# A helical minibinder against Microvirga FliJ

A lone tryptophan sits near one end of the binding site on flagellar FliJ protein from Microvirga. From there the site runs along a helical surface, where a strip of leucines and an isoleucine is bordered by charged side chains, most of them lysines and arginines.

The target sequence: MEHRLDKTKRLLKLQRQLHDIEKWKLARLQQKAVELQEAQSSLIGILNDDETLYGLFLEARAKRLQQLAAEEAQVKELQERQSEIALDRGKKVKRMERAVDRLRIEHRRDAERGDYLRLLDVLTARKDASLP

The starting binder, a 93-residue miniprotein: SILDDIEDDFKKKIKDIAKRAKKKLKGEEAEPAGILLNVFVKAVEEAMDVLKEGEEVSSLILDILSDAIEQLGEYISEDDLQILRDILDFFAN

All structures here were computed, and every statement about binding rests on a predicted score for the interface, with nothing measured.

In the starting model, the binder's second helix laid Pro32, Ile35, Leu36 and Val39 along the target's Trp24, Ile21, Leu18 and Leu14, then reached Arg10 and Lys7 with Glu46 and Glu53. Its third helix brought Leu60, Ile61 and Ile64 against target Leu11 and Leu14, with polar contacts from Asp67, Gln71 and Glu74. Every substitution below was made in the binder, on the current lead, which at first was this design.

## The Trp24 end and the leucine strip

The first variant, E28A, scored level with the starting design. Binder Glu28, in the loop before the second helix, had only grazed target Arg28, and alanine made no lasting contact at all. The opposite charges had apparently been contributing little in this pose, and the substitution was not kept.

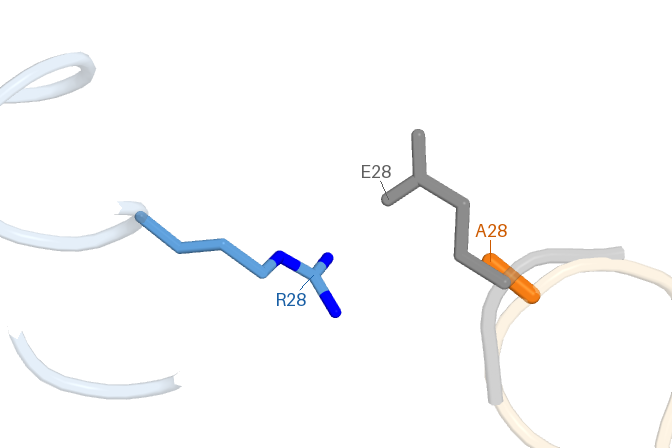
E28A beside target Arg28, with the old side chain in gray, the new one in orange and target residues in blue, as in the other close-ups. Dashes in these pictures mark polar contacts in a single prediction; only those that persist from model to model count as bonds in the text.

P32N also left predicted binding where it was. Pro32, early in the binder's second helix, rested against the indole of target Trp24, and asparagine did the same. The contact did not seem to require the proline ring, but the amide offered no advantage, so proline stayed.

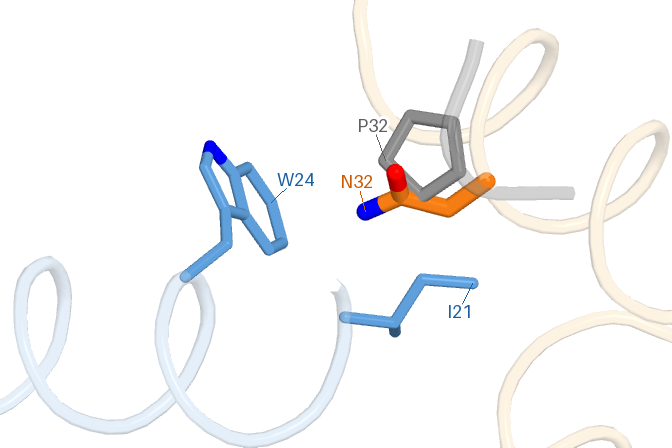
P32N with target Ile21 and Trp24.

With I64L, on the third helix, the score again held steady. Leucine lay against target Leu14 and Gln15 just as isoleucine had, while binder Tyr75 picked up a contact with target Lys25. The two isomers offer the same amount of nonpolar side chain, and the site appeared indifferent to where it branched. The lead kept Ile64.

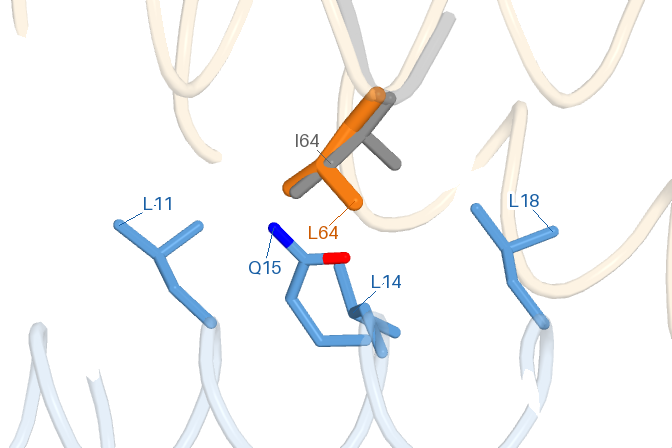
I64L among target Leu11, Leu14, Gln15 and Leu18.

The pair A43M and A68M was computed to be unfavorable. These alanines, on the second and third helices, had just brushed target Leu14 and Leu18, respectively. Met43 now reached Leu11 and Leu14, Met68 leaned on Leu18, and binder Glu53 met target His3. However, binder Val39 lost Gln17 and Leu18, and binder Leu60 lost Leu11. Methionine suits a leucine surface chemically, so the likelier problem was bulk that displaced existing packing. The cost could not be assigned to either substitution alone, and both were dropped.

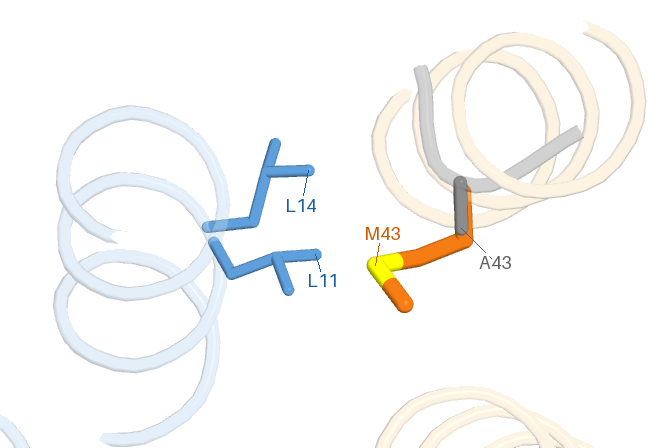
A43M, one substitution of the pair, with target Leu11 and Leu14.

E29W produced neither a predicted gain nor a loss. At the start of the second helix, Glu29 had been in marginal contact with target Arg28, whereas the new tryptophan settled against target Trp24. Bringing two aromatic rings together can be worthwhile, but here, at the edge of the interface, it did not register, and it was not adopted.

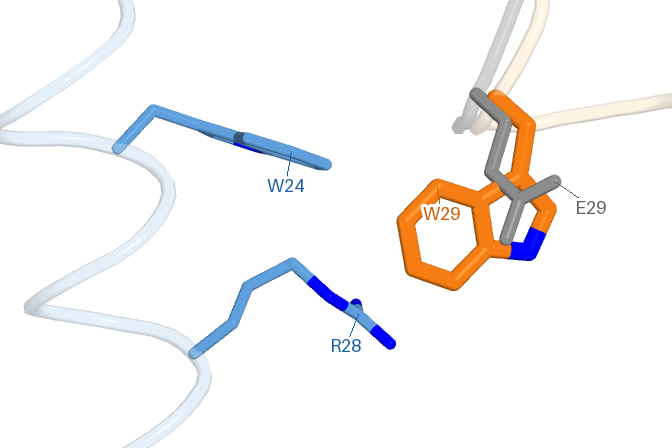
E29W near target Trp24 and Arg28.

Reversing the loop charge with E28R made no appreciable difference to the score. The glutamate's glancing contact with target Arg28 gave way to an equally faint one between the arginine and Trp24. With acidic, small and basic side chains all scoring alike, position 28 seemed to matter little in the starting design, and it remained glutamate.

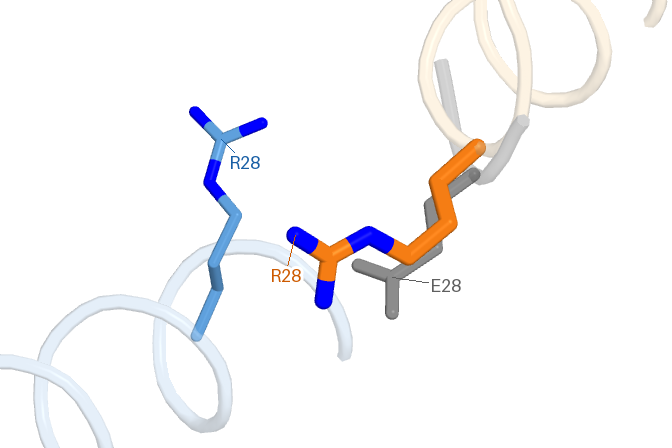
E28R alongside target Arg28.

## The basic patch at Lys7 and Arg10

E53V, toward the far end of the second helix, scored about the same as the current lead. Glu53 had formed a salt bridge with target Lys7, and valine had no persistent partner on the target. Elsewhere, binder Tyr75 again came against Lys25. This outlying ion pair looked dispensable, perhaps because water competes well for exposed charges, but removing it earned nothing and the lead was unchanged.

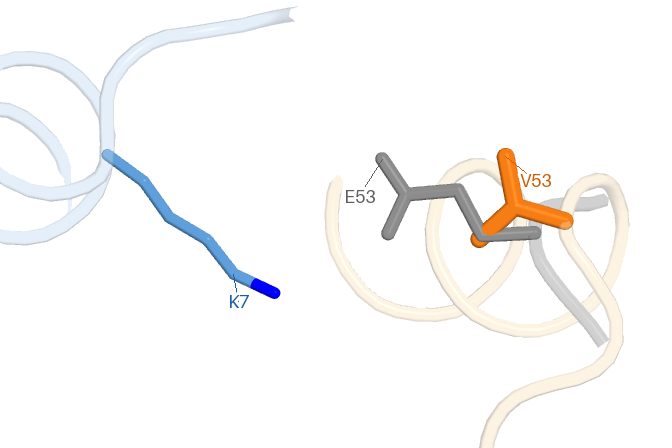
E53V and target Lys7.

For E46R, computed binding went down sharply. Glu46, on the second helix, had lain against target Arg10 and Leu11 while forming a salt bridge with Arg10. The arginine still touched Arg10, but it put positive charge beside positive charge and gave up Leu11. Farther away, binder Gln71 traded its hydrogen bond to Glu22 for hydrogen bonds to Lys25, and Tyr75 contacted that lysine too. Turning a closely packed ion pair into a repulsion most plausibly explained the large loss, and the variant was discarded.

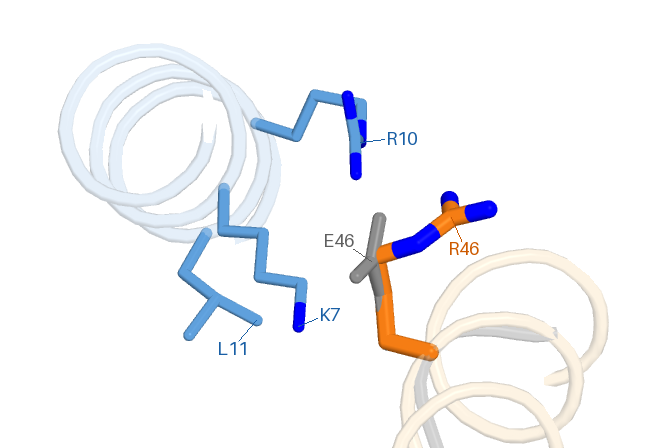
E46R facing target Lys7, Arg10 and Leu11.

The double substitution D49E and V50D scored above the current lead. Neither Asp49 nor Val50, about a helical turn beyond Glu46, had held a regular contact with the target. Glu49, one methylene longer than the aspartate, formed salt bridges with Lys7 and Arg10 and lay against His3, while Asp50 paired with Lys7. Binder Glu46 also gained a salt bridge and a backbone-mediated hydrogen bond to Lys7. A cluster of carboxylates around these basic residues was a reasonable explanation for the predicted gain, although the share of each substitution was unknown. Both were carried forward in the new lead.

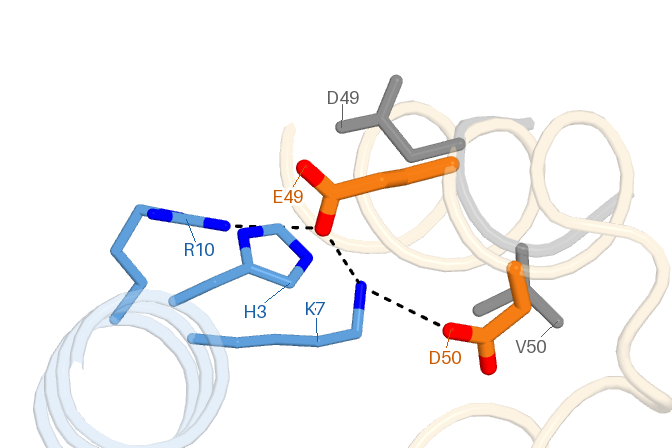
D49E and V50D with target His3, Lys7 and Arg10.

## The polar edge at Glu22 and Lys25

Q71S, on the third helix, was superior by the score to that new lead. Gln71 had rested against target Glu22 and hydrogen-bonded to it. Serine kept a hydrogen bond to Glu22 and added bonds to Lys25, including one involving backbone. A hydroxyl can both donate and accept, which suits a place between an acid and a base, and the shorter side chain may have let the helices settle differently. Consistent with that, binder Glu29 gained a salt bridge to Arg28, binder Asp63 gained one to Lys92, and binder Ile64 shifted from Gln15 to Leu18. The benefit may therefore have been spread across the interface. Ser71 joined Glu49 and Asp50 in the current lead.

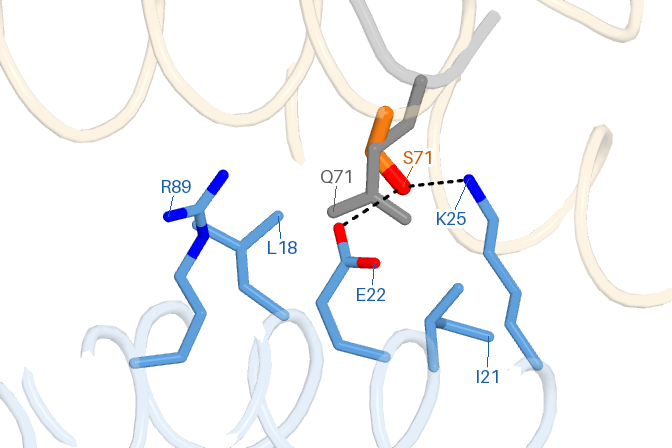
Q71S with target Leu18, Ile21, Glu22, Lys25 and Arg89.

Shortening a nearby acid with E74D was neutral by the score. Binder Glu74 had both lain along target Lys25 and formed a salt bridge with it, and aspartate retained only the bridge. Either length seemed to serve, and glutamate was retained.

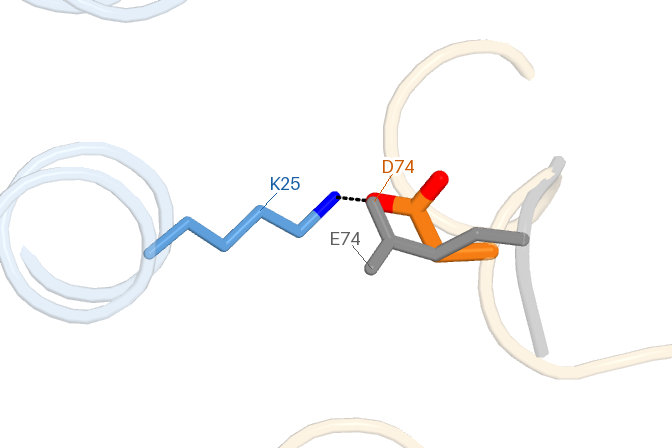
E74D next to target Lys25.

## The second helix at Arg10 and Leu14

Combining K42M with E46D gave a predicted loss. Binder Lys42 had lain against target Leu14; methionine preserved that contact and added packing and a backbone-mediated hydrogen bond with Arg10. Asp46 still touched and paired with Arg10, but lost all of the glutamate's contacts with Lys7 and Leu11. The salt bridges from binder Glu49 to Lys7 and from Asp63 to Lys92 also disappeared, and Ile64 slipped from Leu18 back to Gln15. Taken with E46R, this suggested that position 46 needed glutamate's reach as well as its charge, though Met42 could have been partly or wholly responsible. Neither substitution was kept.

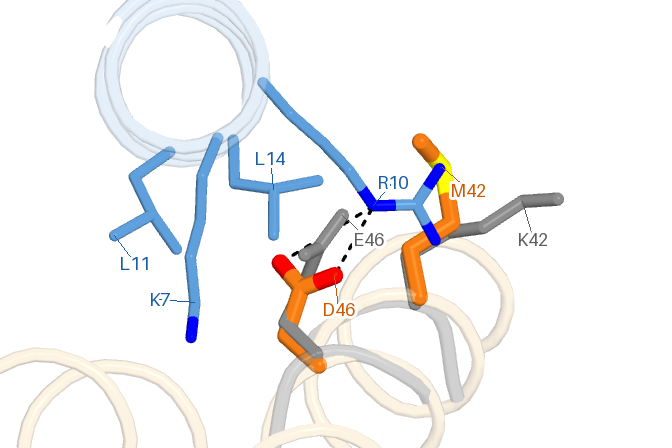
K42M and E46D with target Lys7, Arg10, Leu11 and Leu14.

## The first helix and the flanks of the interface

D9E had no discernible effect on computed binding. The position lay on the binder's first helix, where neither aspartate nor glutamate engaged the target. A conservative change away from the interface would be expected to pass unnoticed, and Asp9 stayed.

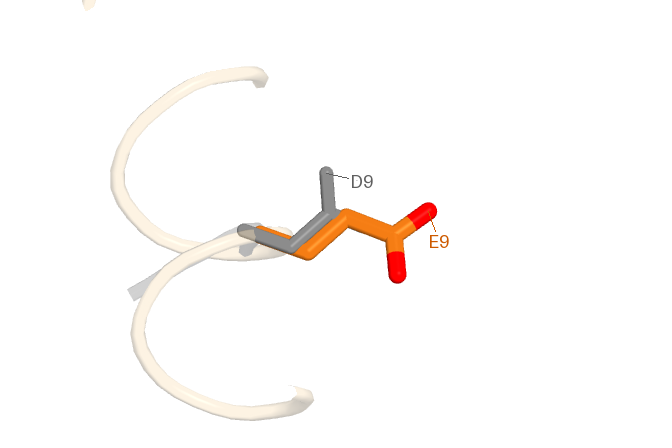
D9E, with no target residue near enough to be drawn.

Together, D8K and L60F scored on a par with the current lead. Position 8, also on the first helix, stayed clear of the target with either charge. On the third helix, Leu60 had spanned target Leu11 and Met96, whereas phenylalanine contacted Met96 and Ala99. Binder Ile64 gained Met96 and Asp67 drew against Lys92, but Glu46 lost its packing with Arg10, Asp63 its bridge to Lys92, and Ser71 a hydrogen bond to Lys25. The ring appeared to be accommodated through an even trade of contacts, and the pair was set aside.

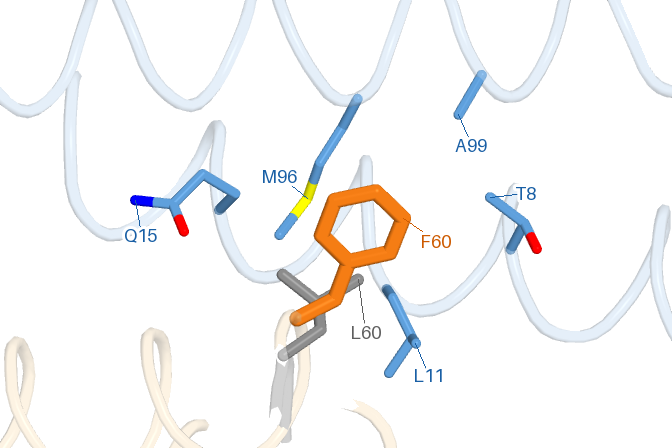
L60F, one substitution of the pair, with target Thr8, Leu11, Gln15, Met96 and Ala99.

Predicted binding was essentially unchanged by L36D. Binder Leu36, on the second helix, had covered target Ile21, and aspartate made no sustained contact. Binder Glu28 also lost its packing against Trp24, and Glu74 its packing against Lys25. The contacts did not explain why these losses cost nothing. The lead retained leucine.

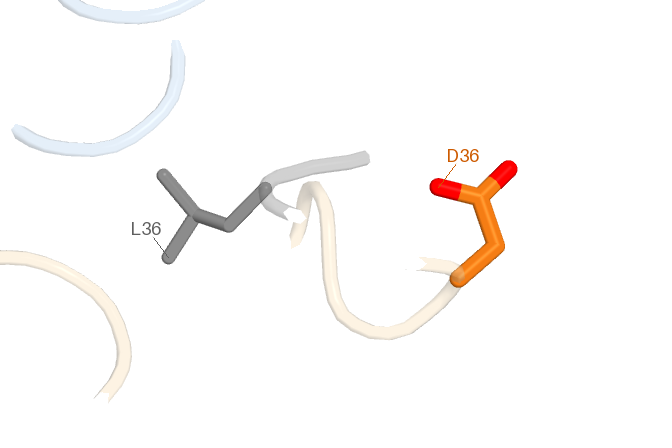
L36D, with the old binder laid onto the new pose and no target residue close enough to be drawn.

D67E scored neither above nor below the current lead. Asp67, on the third helix, had formed salt bridges with target Arg89 and Lys92 while lying close to the like-charged Asp88. Glutamate kept all of this, added a hydrogen bond to Gln15 and packed against Lys92, but binder Asp63 lost its own bridge to that lysine. The longer acid may simply have taken over part of its neighbor's role, and it was not carried forward.

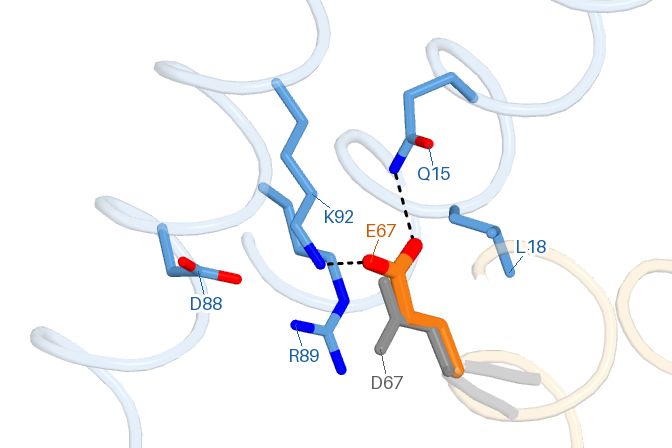
D67E among target Gln15, Leu18, Asp88, Arg89 and Lys92.

## The whole interface

The best design overall carried D49E, V50D and Q71S. It scored above the starting binder, and its interface was predicted with confidence.

Its sequence: SILDDIEDDFKKKIKDIAKRAKKKLKGEEAEPAGILLNVFVKAVEEAMEDLKEGEEVSSLILDILSDAIESLGEYISEDDLQILRDILDFFAN

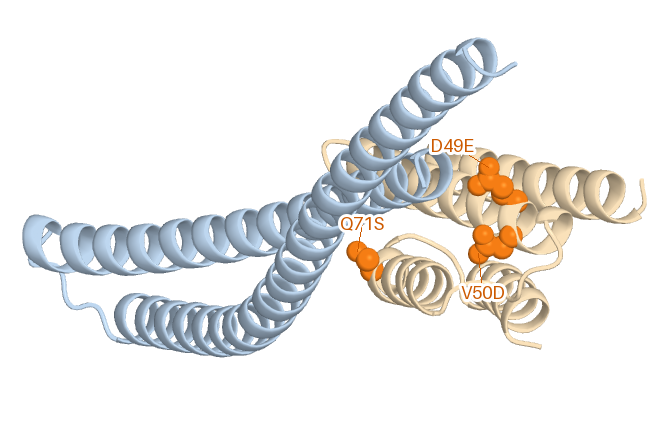
The final complex, with the target in pale blue, the binder in pale orange and the side chains that differ from the start as orange spheres.

## What the FliJ surface favors

The predictions favored acidic side chains opposite target Lys7 and Arg10. Glutamate at binder position 46 had the clearest support, reinforced by Glu49 and Asp50, which were tested only together. At position 71 they preferred a small hydroxyl able to reach both Glu22 and Lys25. Acids at 67 and 74 met Arg89, Lys92 and Lys25, and aspartate and glutamate scored alike at each.

Between these polar regions, binder Ile35, Val39, Leu60, Ile61 and Ile64 covered the target's leucine strip and Ile21. Moderate nonpolar side chains fitted here in the models, although only 60 and 64 were varied, accepting phenylalanine and leucine, respectively. The substitutions tried at 28, 29, 32, 36 and 53, and on the first helix, left predicted binding about the same.

Above all, the predictions argued against a positive charge at 46. They also disfavored shortening that glutamate alongside K42M, and enlarging both Ala43 and Ala68 to methionine. What they favored was a binder that kept its existing fit along the leucines and placed carboxylates within reach of the basic residues beside them.